# Recognition of an Aquimarina lipoprotein by a helical minibinder

The starting design was a 65-residue minibinder that lay with its first and third helices against a lipoprotein from Aquimarina.

Target sequence, possibly a single domain of the protein: MIDLRIKTKNTPLVILIFFLISLGCKNNQEKSSYLKTFYVKNPKVNERNVGKIIFDSELDTIKTGEKDLKSTTLFLGKFKSIHTIKELEQMHQSLDTFGFIEKRNDTIYFDYEFDKLGTFYLDGYIEEKVFLDNYYKNGKSRLITNQIKISKKVKVIEK

Starting binder sequence: NLNWPMTERDLYLLGQITGLILTAKDPKVKAEAEKAYKDFANGDIDFDEAEILYFKYLKEAIDSQ

Predicted complex (target, then binder):
């Protein structure tokens, strides 16, 4: 099994601590069209950090069979400004990729590092895809796509 | 339309297909992915069709592990 989860093997301790802090701030009901968590610690320059996104999957309700496939990908860049998804699709070489194949949960882990001081955006989008083999009567397959825009302002400080 | 301009999104898909070609263990899947690469790069199929083929052959590669 090829697993596209990047660099998140056995990092639950750091994530759990930050997750608990985030949960302590939210007593309201989950909103289905709302990004629940975009956790980012303000980084020190040249310090690698792990963040996470918890989101509501629009495609989670699609039933899949043995020949079908679900994929979730986060495209994430480091910019001075926020972009639309359409703009980011034209800038793919500037984006890092994170994600997983098959639905495991609603959480995407990612890492980030900045080499300059100042204010930036972690700016990107989540792309959910469901491949349905032999979906149509003529035997053709179907690919269903949903995209979720995300962005988070970060301030990079001295070590 | 052999020389139509490729966007960065097109190049990303070609990269995904290349990764599948290089890592697939099943020679049938490898050959199918190679054909999809050539057809897309030559403009014989569009992005949407190439992407569907990518996921189809990716699933076949996973199943053949």
């Amino acid at each position: 099994m090829i697993d596209l989860r990047i660099k998140t093997k056995n990092t639950p301790l750091v994530i759990l601590i930050f997750f608990l802090i985030s949960l302590g701030c939210k007593n309201n009901q989950e909103k289905s069209s709302y990004l629940k968590t975009f956790y980012v610690k303000n980084p020190k320059v040249n310090e690698r950090n792990v963040g996470k996104i918890i989101f509501d999957s629009e495609l989670d309700t699609i039933k899949t069979g043995e020949k079908d496939l679900k994929s979730t990908t986060l495209f994430l860049g480091k910019f001075k400004s926020i972009h639309t998804i359409k703009e980011l699709e034209q800038m793919h070489q500037s984006l890092d990729t994170f994600g997983f194949i098959e639905k495991r949960n609603d959480t995407i882990y990612f890492d980030y590092e900045f080499d300059k001081l100042g204010t930036f955006y972690l700016d990107g989008y989540i792309e959910e895809k469901v491949f349905l083999d032999n979906y149509y009567k003529n035997g053709k397959s179907r690919l269903i796509t949903n995209q979720i825009k995300i962005s988070k302002k970060v301030k990079v400080i001295e070590k | 339309n052999l020389n139509w301009p490729m966007t960065e999104r097109d190049l990303y898909l070609l990269g995904q297909i290349t990764g599948l070609i290089l890592t697939a263990k099943d020679p049938k899947v490898k050959a199918e992915a190679e054909k999809a690469y050539k057809d897309f790069a030559n403009g014989d199929i569009d992005f949407d069709e190439a992407e569907i083929l990518y996921f189809k052959y990716l699933k076949e590669a996973i199943d053949s592990q």

On binder helix 1, Glu8 and Arg9 met the largely helical target segment from Glu89 to Gln93, while Tyr12 rested against target Phe75 and His92. On helix 3, Glu51, Ile52, Phe55, Lys56 and Leu58 covered a surface of target strands bearing Leu69, Lys129, Phe131 and Leu143. Binder Lys59 reached the target loop at Glu66.

All structures and binding outcomes were computed, and none was measured experimentally. Each step introduced mutations into the best design so far, called the reference.

## Step 1: Phe55→Ile, Lys59→Asp and Asp63→Arg

In this variant, the predicted interaction with the target was greatly weakened. Binder Phe55 had nestled among target Ser71, Lys129, Phe131 and Leu143, Lys59 had hydrogen-bonded to the backbone of target Glu66, and Asp63 had only grazed that loop. The variant could not be placed reliably. Removing the ring or bringing a carboxylate to an acidic loop could each have been costly, but the effects were not separated.

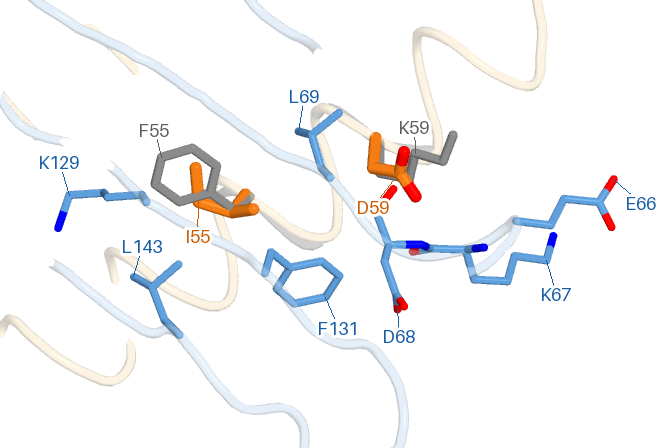
Phe55→Ile and Lys59→Asp overlaid on the reference pose near target Glu66, Leu69 and Phe131, with old side chains gray, new ones orange and target residues blue. The close-ups each come from a single predicted structure, whose polar contacts are dashed; the text follows the consensus of the predictions, so the two can differ.

## Step 2: Leu11→Arg, Glu51→Asp and Ile52→Met

This variant was predicted to bind about as tightly as the reference. Binder Arg11 lost leucine's marginal contact with target Gln93, Asp51 kept the salt bridge to target Lys129, and Met52 reached target Phe131 and Ser141 as well as Leu143. The binder shifted, adding a backbone hydrogen bond from Arg9 to target Glu89 and a salt bridge from Lys59 to target Glu102. The new contacts brought no net gain, and the mutations were dropped.

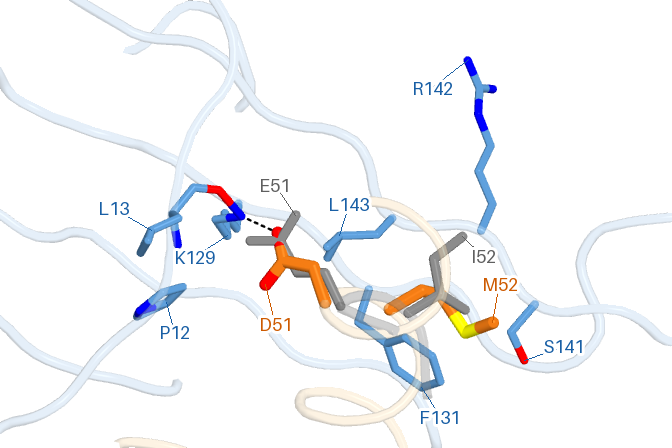
Ile52→Met and Glu51→Asp beside target Lys129, Phe131, Ser141 and Leu143.

## Step 3: Lys56→Tyr

In the Lys56→Tyr mutant, computed binding was diminished. The lysine had leaned on target Phe131 and formed a salt bridge with Asp133. Tyrosine touched both residues but carried no charge, which suggested that its ring did not repay the lost ion pair. Lysine was retained.

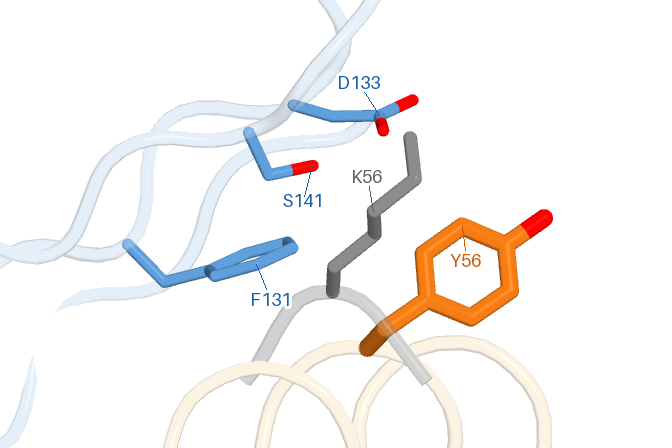
Lys56→Tyr with target Phe131, Asp133 and Ser141.

## Step 4: Gly19→Ser, Ala24→Thr and Ala36→Leu

The binder with these mutations was comparable to the reference in predicted affinity. The positions lay in helix 1, a loop and helix 2, respectively, and none engaged the target consistently before or after. Binder Ile52 picked up a contact with target Ser141, without evident benefit, and the reference stood.

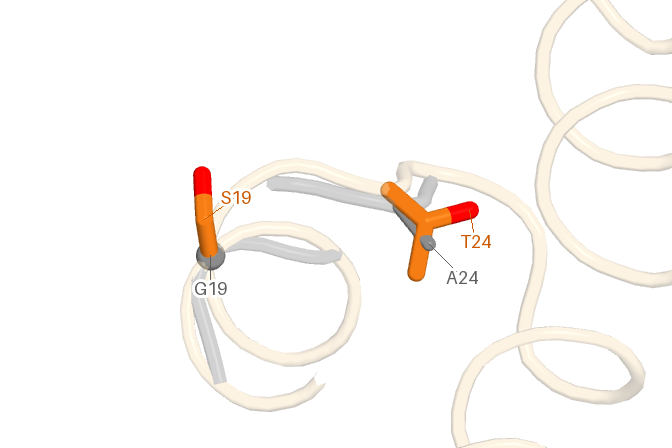
Gly19→Ser and Ala24→Thr, with no target residue near enough to be shown.

## Step 5: Lys59→Tyr

The Lys59→Tyr mutation seemed to hurt predicted binding severely and was discarded. Lysine had lain along target Lys67, Asp68 and Leu69 while bonding to the Glu66 backbone. No dependable pose emerged with tyrosine, possibly because a rigid, neutral ring could not follow the acidic loop as a flexible cation had.

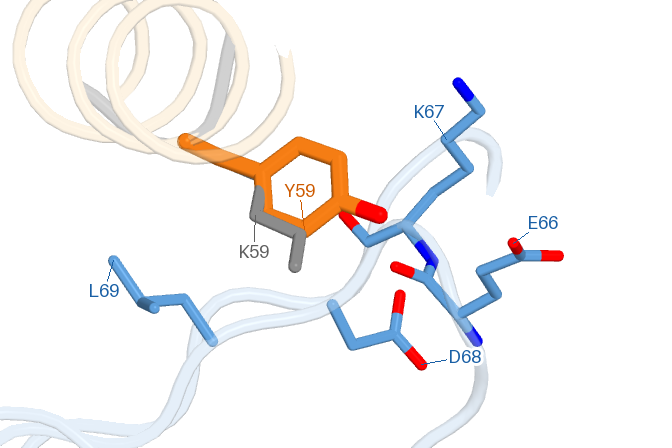
Lys59→Tyr overlaid on the reference pose beside target Glu66 through Leu69.

## Step 6: Arg9→Met

In the Arg9→Met variant, the modelled interaction was strengthened. On helix 1, arginine had formed a salt bridge with target Glu89 but also sat near the positive charge of target Lys129. Methionine kept contact with Glu89 and added target His92 as the binder shifted. Relief of repulsion and new packing plausibly outweighed the lost salt bridge. This variant became the reference.

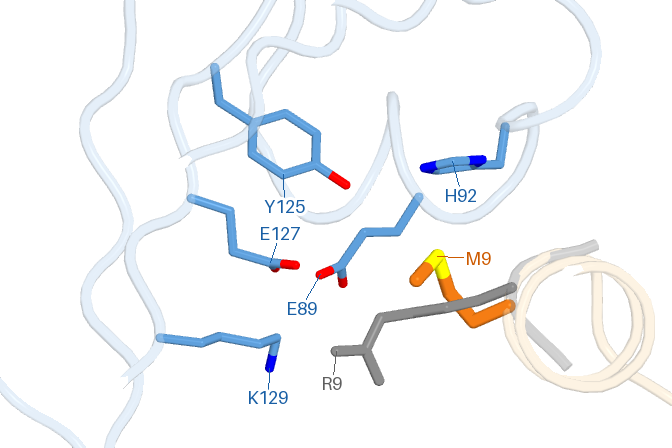
Arg9→Met among target Glu89, His92, Tyr125, Glu127 and Lys129.

## Step 7: Glu51→Asp

The Glu51→Asp variant was expected to bind about as tightly as the new reference. The shorter acid on helix 3 preserved the salt bridge to target Lys129 and the contact with Leu143, and it no longer approached the like charge of target Glu127. That relief yielded no clear advantage, so glutamate stayed.

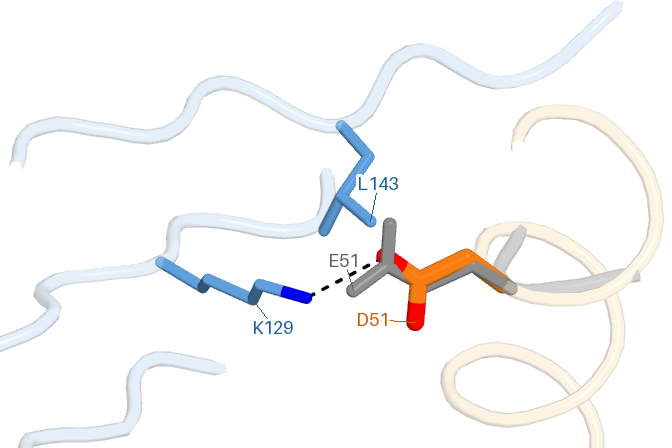
Glu51→Asp beside target Lys129 and Leu143.

## Step 8: Glu8→Arg, Lys56→Gln and Leu58→Tyr

In this mutant, predicted binding was sharply diminished. Binder Glu8 had hydrogen-bonded to the backbone of target His92 and Gln93, Lys56 had paired with target Asp133, and Leu58 had touched target Leu69 and Ile101. The mutant had no trustworthy pose and was set aside. Arginine probably could not replace glutamate as a hydrogen-bond acceptor, although any of the mutations may have contributed.

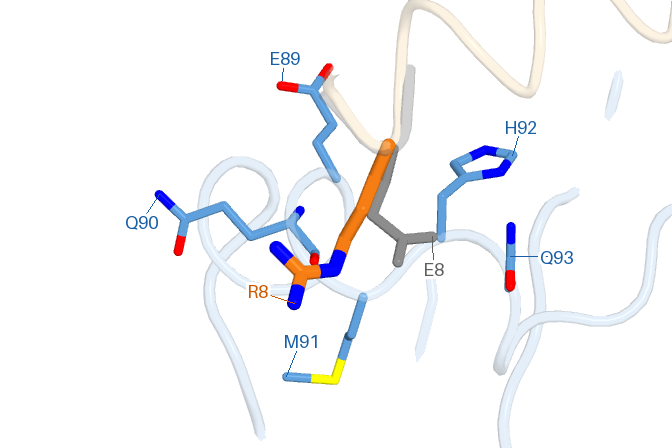
Glu8→Arg overlaid on the reference pose near target Glu89 through Gln93.

## Step 9: Glu8→Tyr, Phe55→Lys and Lys59→Leu

The binder with these mutations was predicted to be far weaker than the reference and was not kept. Its placement was too uncertain to assign contacts. The mutations removed the side chains that bonded to the target backbone from each helix, and put a positive charge where phenylalanine had lain against target Lys129 and its hydrophobic neighbours. Each was a plausible liability, but none was isolated.

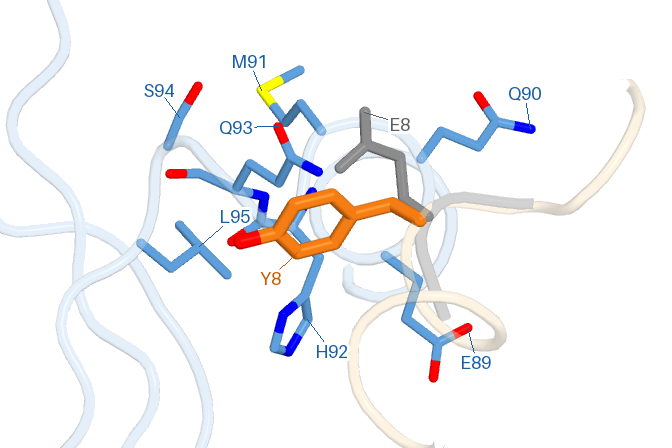
Glu8→Tyr overlaid on the reference pose near target Glu89 through Leu95.

## Step 10: Lys59→His

The Lys59→His mutation appeared to do great harm to computed binding. In a shifted pose, histidine hydrogen-bonded to the backbone of target Glu66 and Lys67, but lost lysine's packing against Asp68 and Leu69. Backbone bonding alone was apparently insufficient without lysine's reach or charge, and the reference was unchanged.

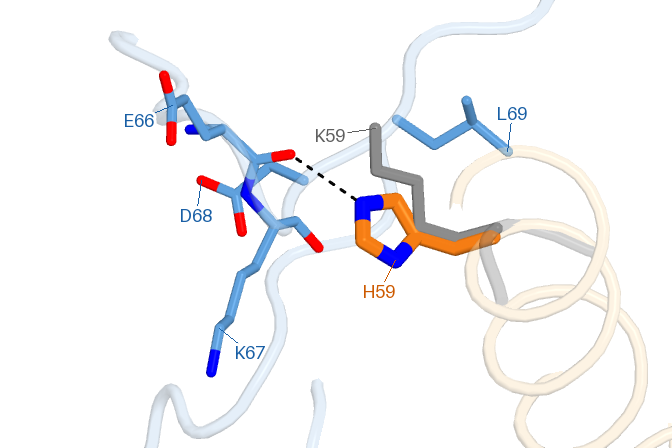
Lys59→His beside target Glu66, Lys67, Asp68 and Leu69.

## Step 11: Lys59→Trp

In the Lys59→Trp variant, the predicted interaction was much weakened. The binder moved, and tryptophan kept the bond to the target Glu66 backbone while touching Glu66, Lys67 and Leu69, though no longer Asp68. Together with the tyrosine and histidine results, this suggested that the loop preferred a slender, positive side chain to a ring. Lysine again remained.

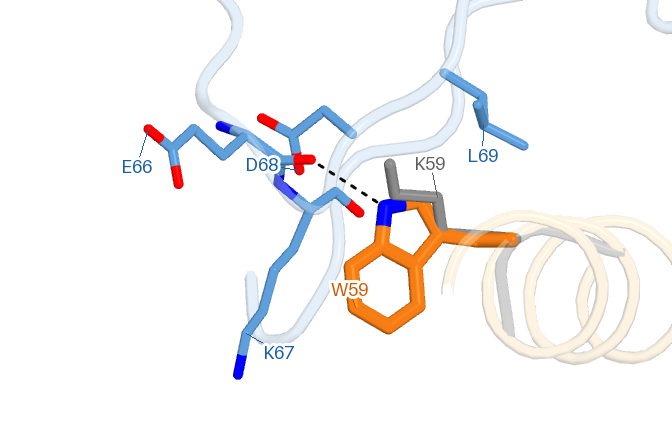
Lys59→Trp near target Glu66 through Leu69, with the reference binder overlaid on the new pose.

## Step 12: Phe55→Tyr

The Phe55→Tyr variant was modelled as binding about as tightly as the reference. Tyrosine maintained the packing against target Lys129, Phe131 and Leu143 and lost that against Ser71. The shared aromatic ring probably did most of the work, and the mutation was not adopted.

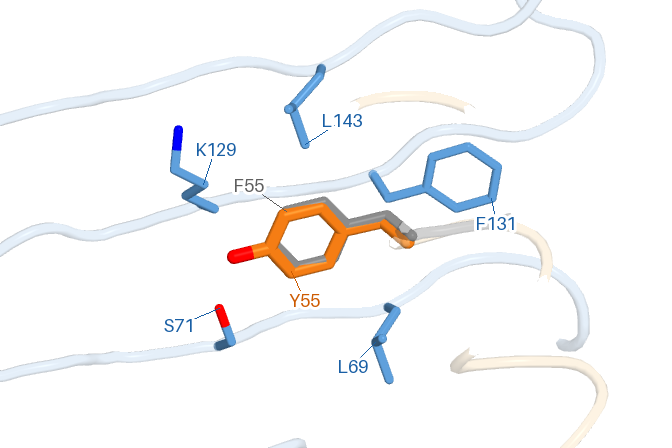
Phe55→Tyr among target Leu69, Ser71, Lys129, Phe131 and Leu143.

## Step 13: Asp48→Gln

In the Asp48→Gln mutant, predicted binding was preserved. The pose shifted, but neither side chain at this helix 3 position made a lasting contact with the target, so its charge seemed to matter little. Aspartate was kept.

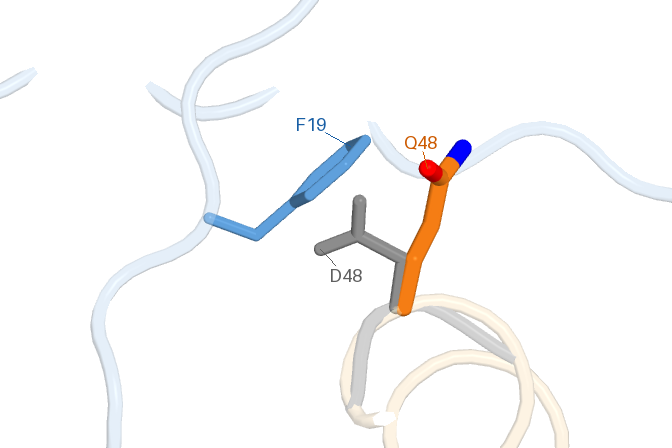
Asp48→Gln and target Phe19, with the reference binder overlaid on the new pose.

## Step 14: Leu2→Phe, Glu8→Gln and Glu60→Gln

The binder with these mutations was predicted to be stronger than the reference. Its Gln8 retained glutamate's packing and the hydrogen bonds to the backbone of target His92 and Gln93, and added one to the backbone of Gln90. An amide can donate as well as accept hydrogen bonds, which may have suited this segment.

Binder positions 2 and 60 had no persistent target contacts before or after, but the pose shifted and Lys56 lost its salt bridge to target Asp133. The gain could not be assigned to Gln8 alone. All three mutations joined Met9 in the new reference.

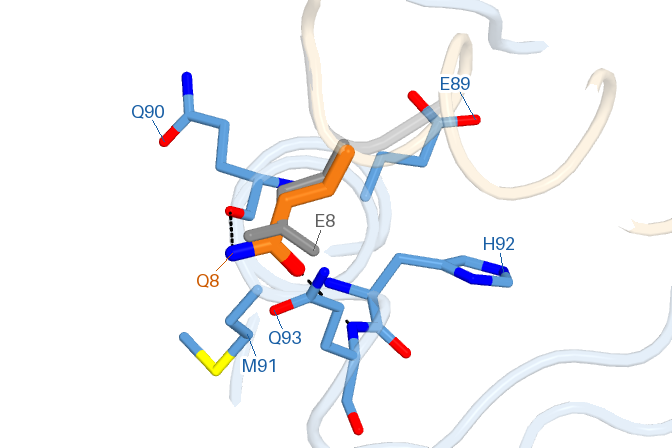
Glu8→Gln beside target Glu89, Gln90, Met91, His92 and Gln93.

## Step 15: Asn3→Lys, Gln16→Leu and Glu51→Asp

Together these mutations seemed to do little to predicted binding, and they were not carried forward. Binder positions 3 and 16 stayed out of regular contact with the target. Asp51 avoided target Glu127 and still touched Leu143, and it kept the salt bridge to Lys129 while losing glutamate's packing against that residue.

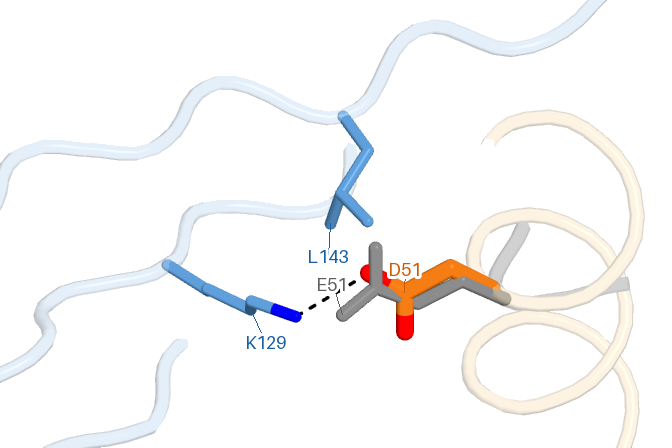
Glu51→Asp with target Lys129 and Leu143.

## Step 16: Gln16→Leu

In the variant with Gln16→Leu alone, the computed interaction was preserved. Neither the polar nor the hydrophobic side chain on helix 1 settled against the target, consistent with a position outside the interface. The reference stood.

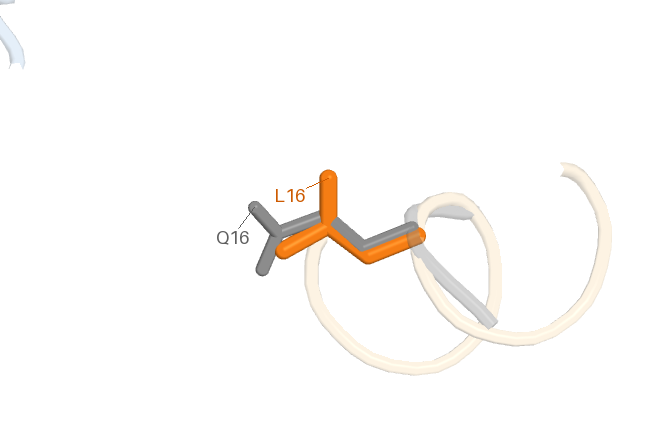
Gln16→Leu, with no target residue close enough to appear.

## Step 17: Glu51→Asp

With Glu51→Asp alone, the binder was predicted to bind less tightly than the reference, so glutamate was retained. As in step 15, aspartate kept the salt bridge to target Lys129 and the contact with Leu143 but gave up packing against Lys129. That packing, absent from the reference of step 7, may have had some value. However, its loss carried no net cost in steps 2 and 15, so the contacts did not fully explain the result.

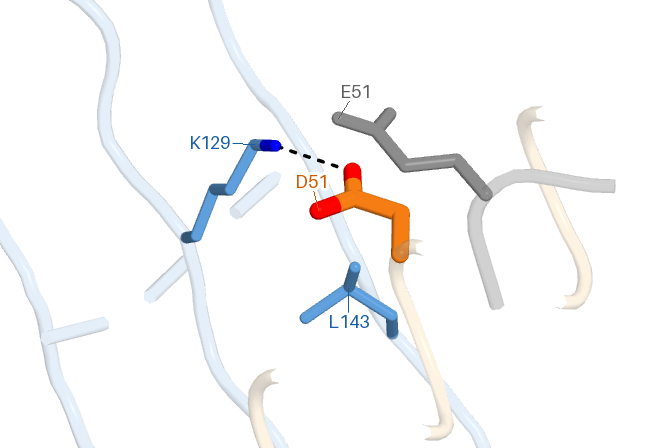
Glu51→Asp next to target Lys129 and Leu143.

## Step 18: Trp4→Arg

In the Trp4→Arg mutant, modelled binding was essentially unchanged. The binder shifted, but this loop position formed no stable target contact with either side chain, and the mutation was left out.

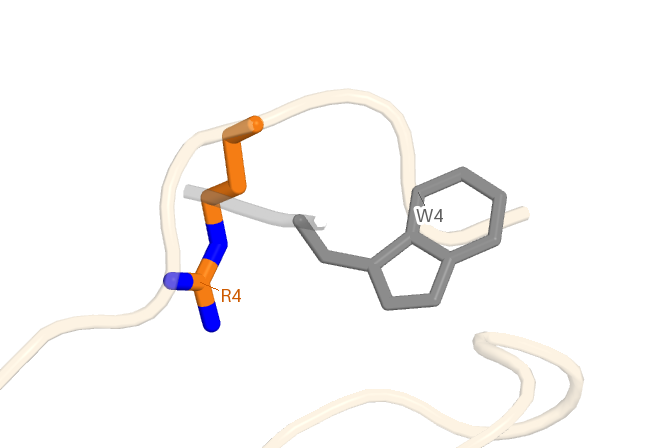
Trp4→Arg, with the reference binder overlaid on the new pose and no target residue in range.

## The final design and the target's preferences

The best design was the variant from step 14, carrying Leu2→Phe, Glu8→Gln, Arg9→Met and Glu60→Gln. It was predicted to bind far better than the starting design, and its interface was modelled with confidence.

Final binder sequence: NFNWPMTQMDLYLLGQITGLILTAKDPKVKAEAEKAYKDFANGDIDFDEAEILYFKYLKQAIDSQ

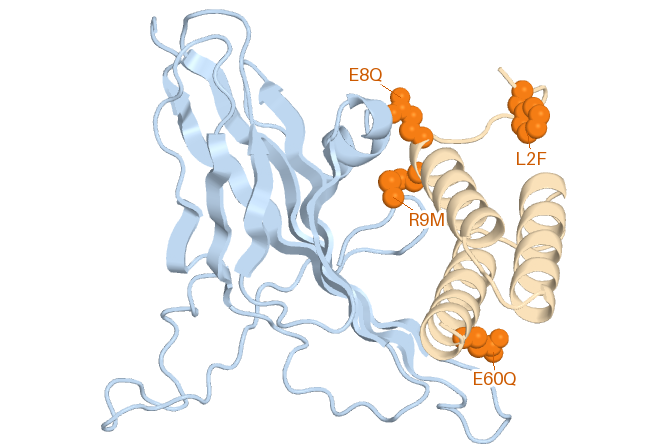
The final complex, with the target pale blue, the binder pale orange and side chains that differ from the start as orange spheres.

On binder helix 1, the predictions favored neutral methionine at position 9, against target Glu89 and His92, over an arginine close to target Lys129. At position 8 they favored a side chain able to hydrogen-bond to the target backbone, with glutamine in the best combination. Binder Tyr12 lay against target Phe75 and His92 but was never varied.

On helix 3, the clearest preference was for lysine at position 59, which in the final model followed the target loop, bonded to the Glu66 backbone and paired with Glu102. Binder position 55 accepted phenylalanine or tyrosine against target Lys129, Phe131 and Leu143, flanked by the binder's hydrophobic Ile52 and Leu58. Glutamate was the safer acid at position 51, opposite target Lys129, and lysine was preferred to tyrosine at position 56.

The predictions argued most directly against aromatic rings at binder position 59. They also disfavored arginine or tyrosine at position 8 and isoleucine or lysine at position 55, although these appeared only alongside other mutations. Steps confined to positions outside the interface left predicted binding about where it was.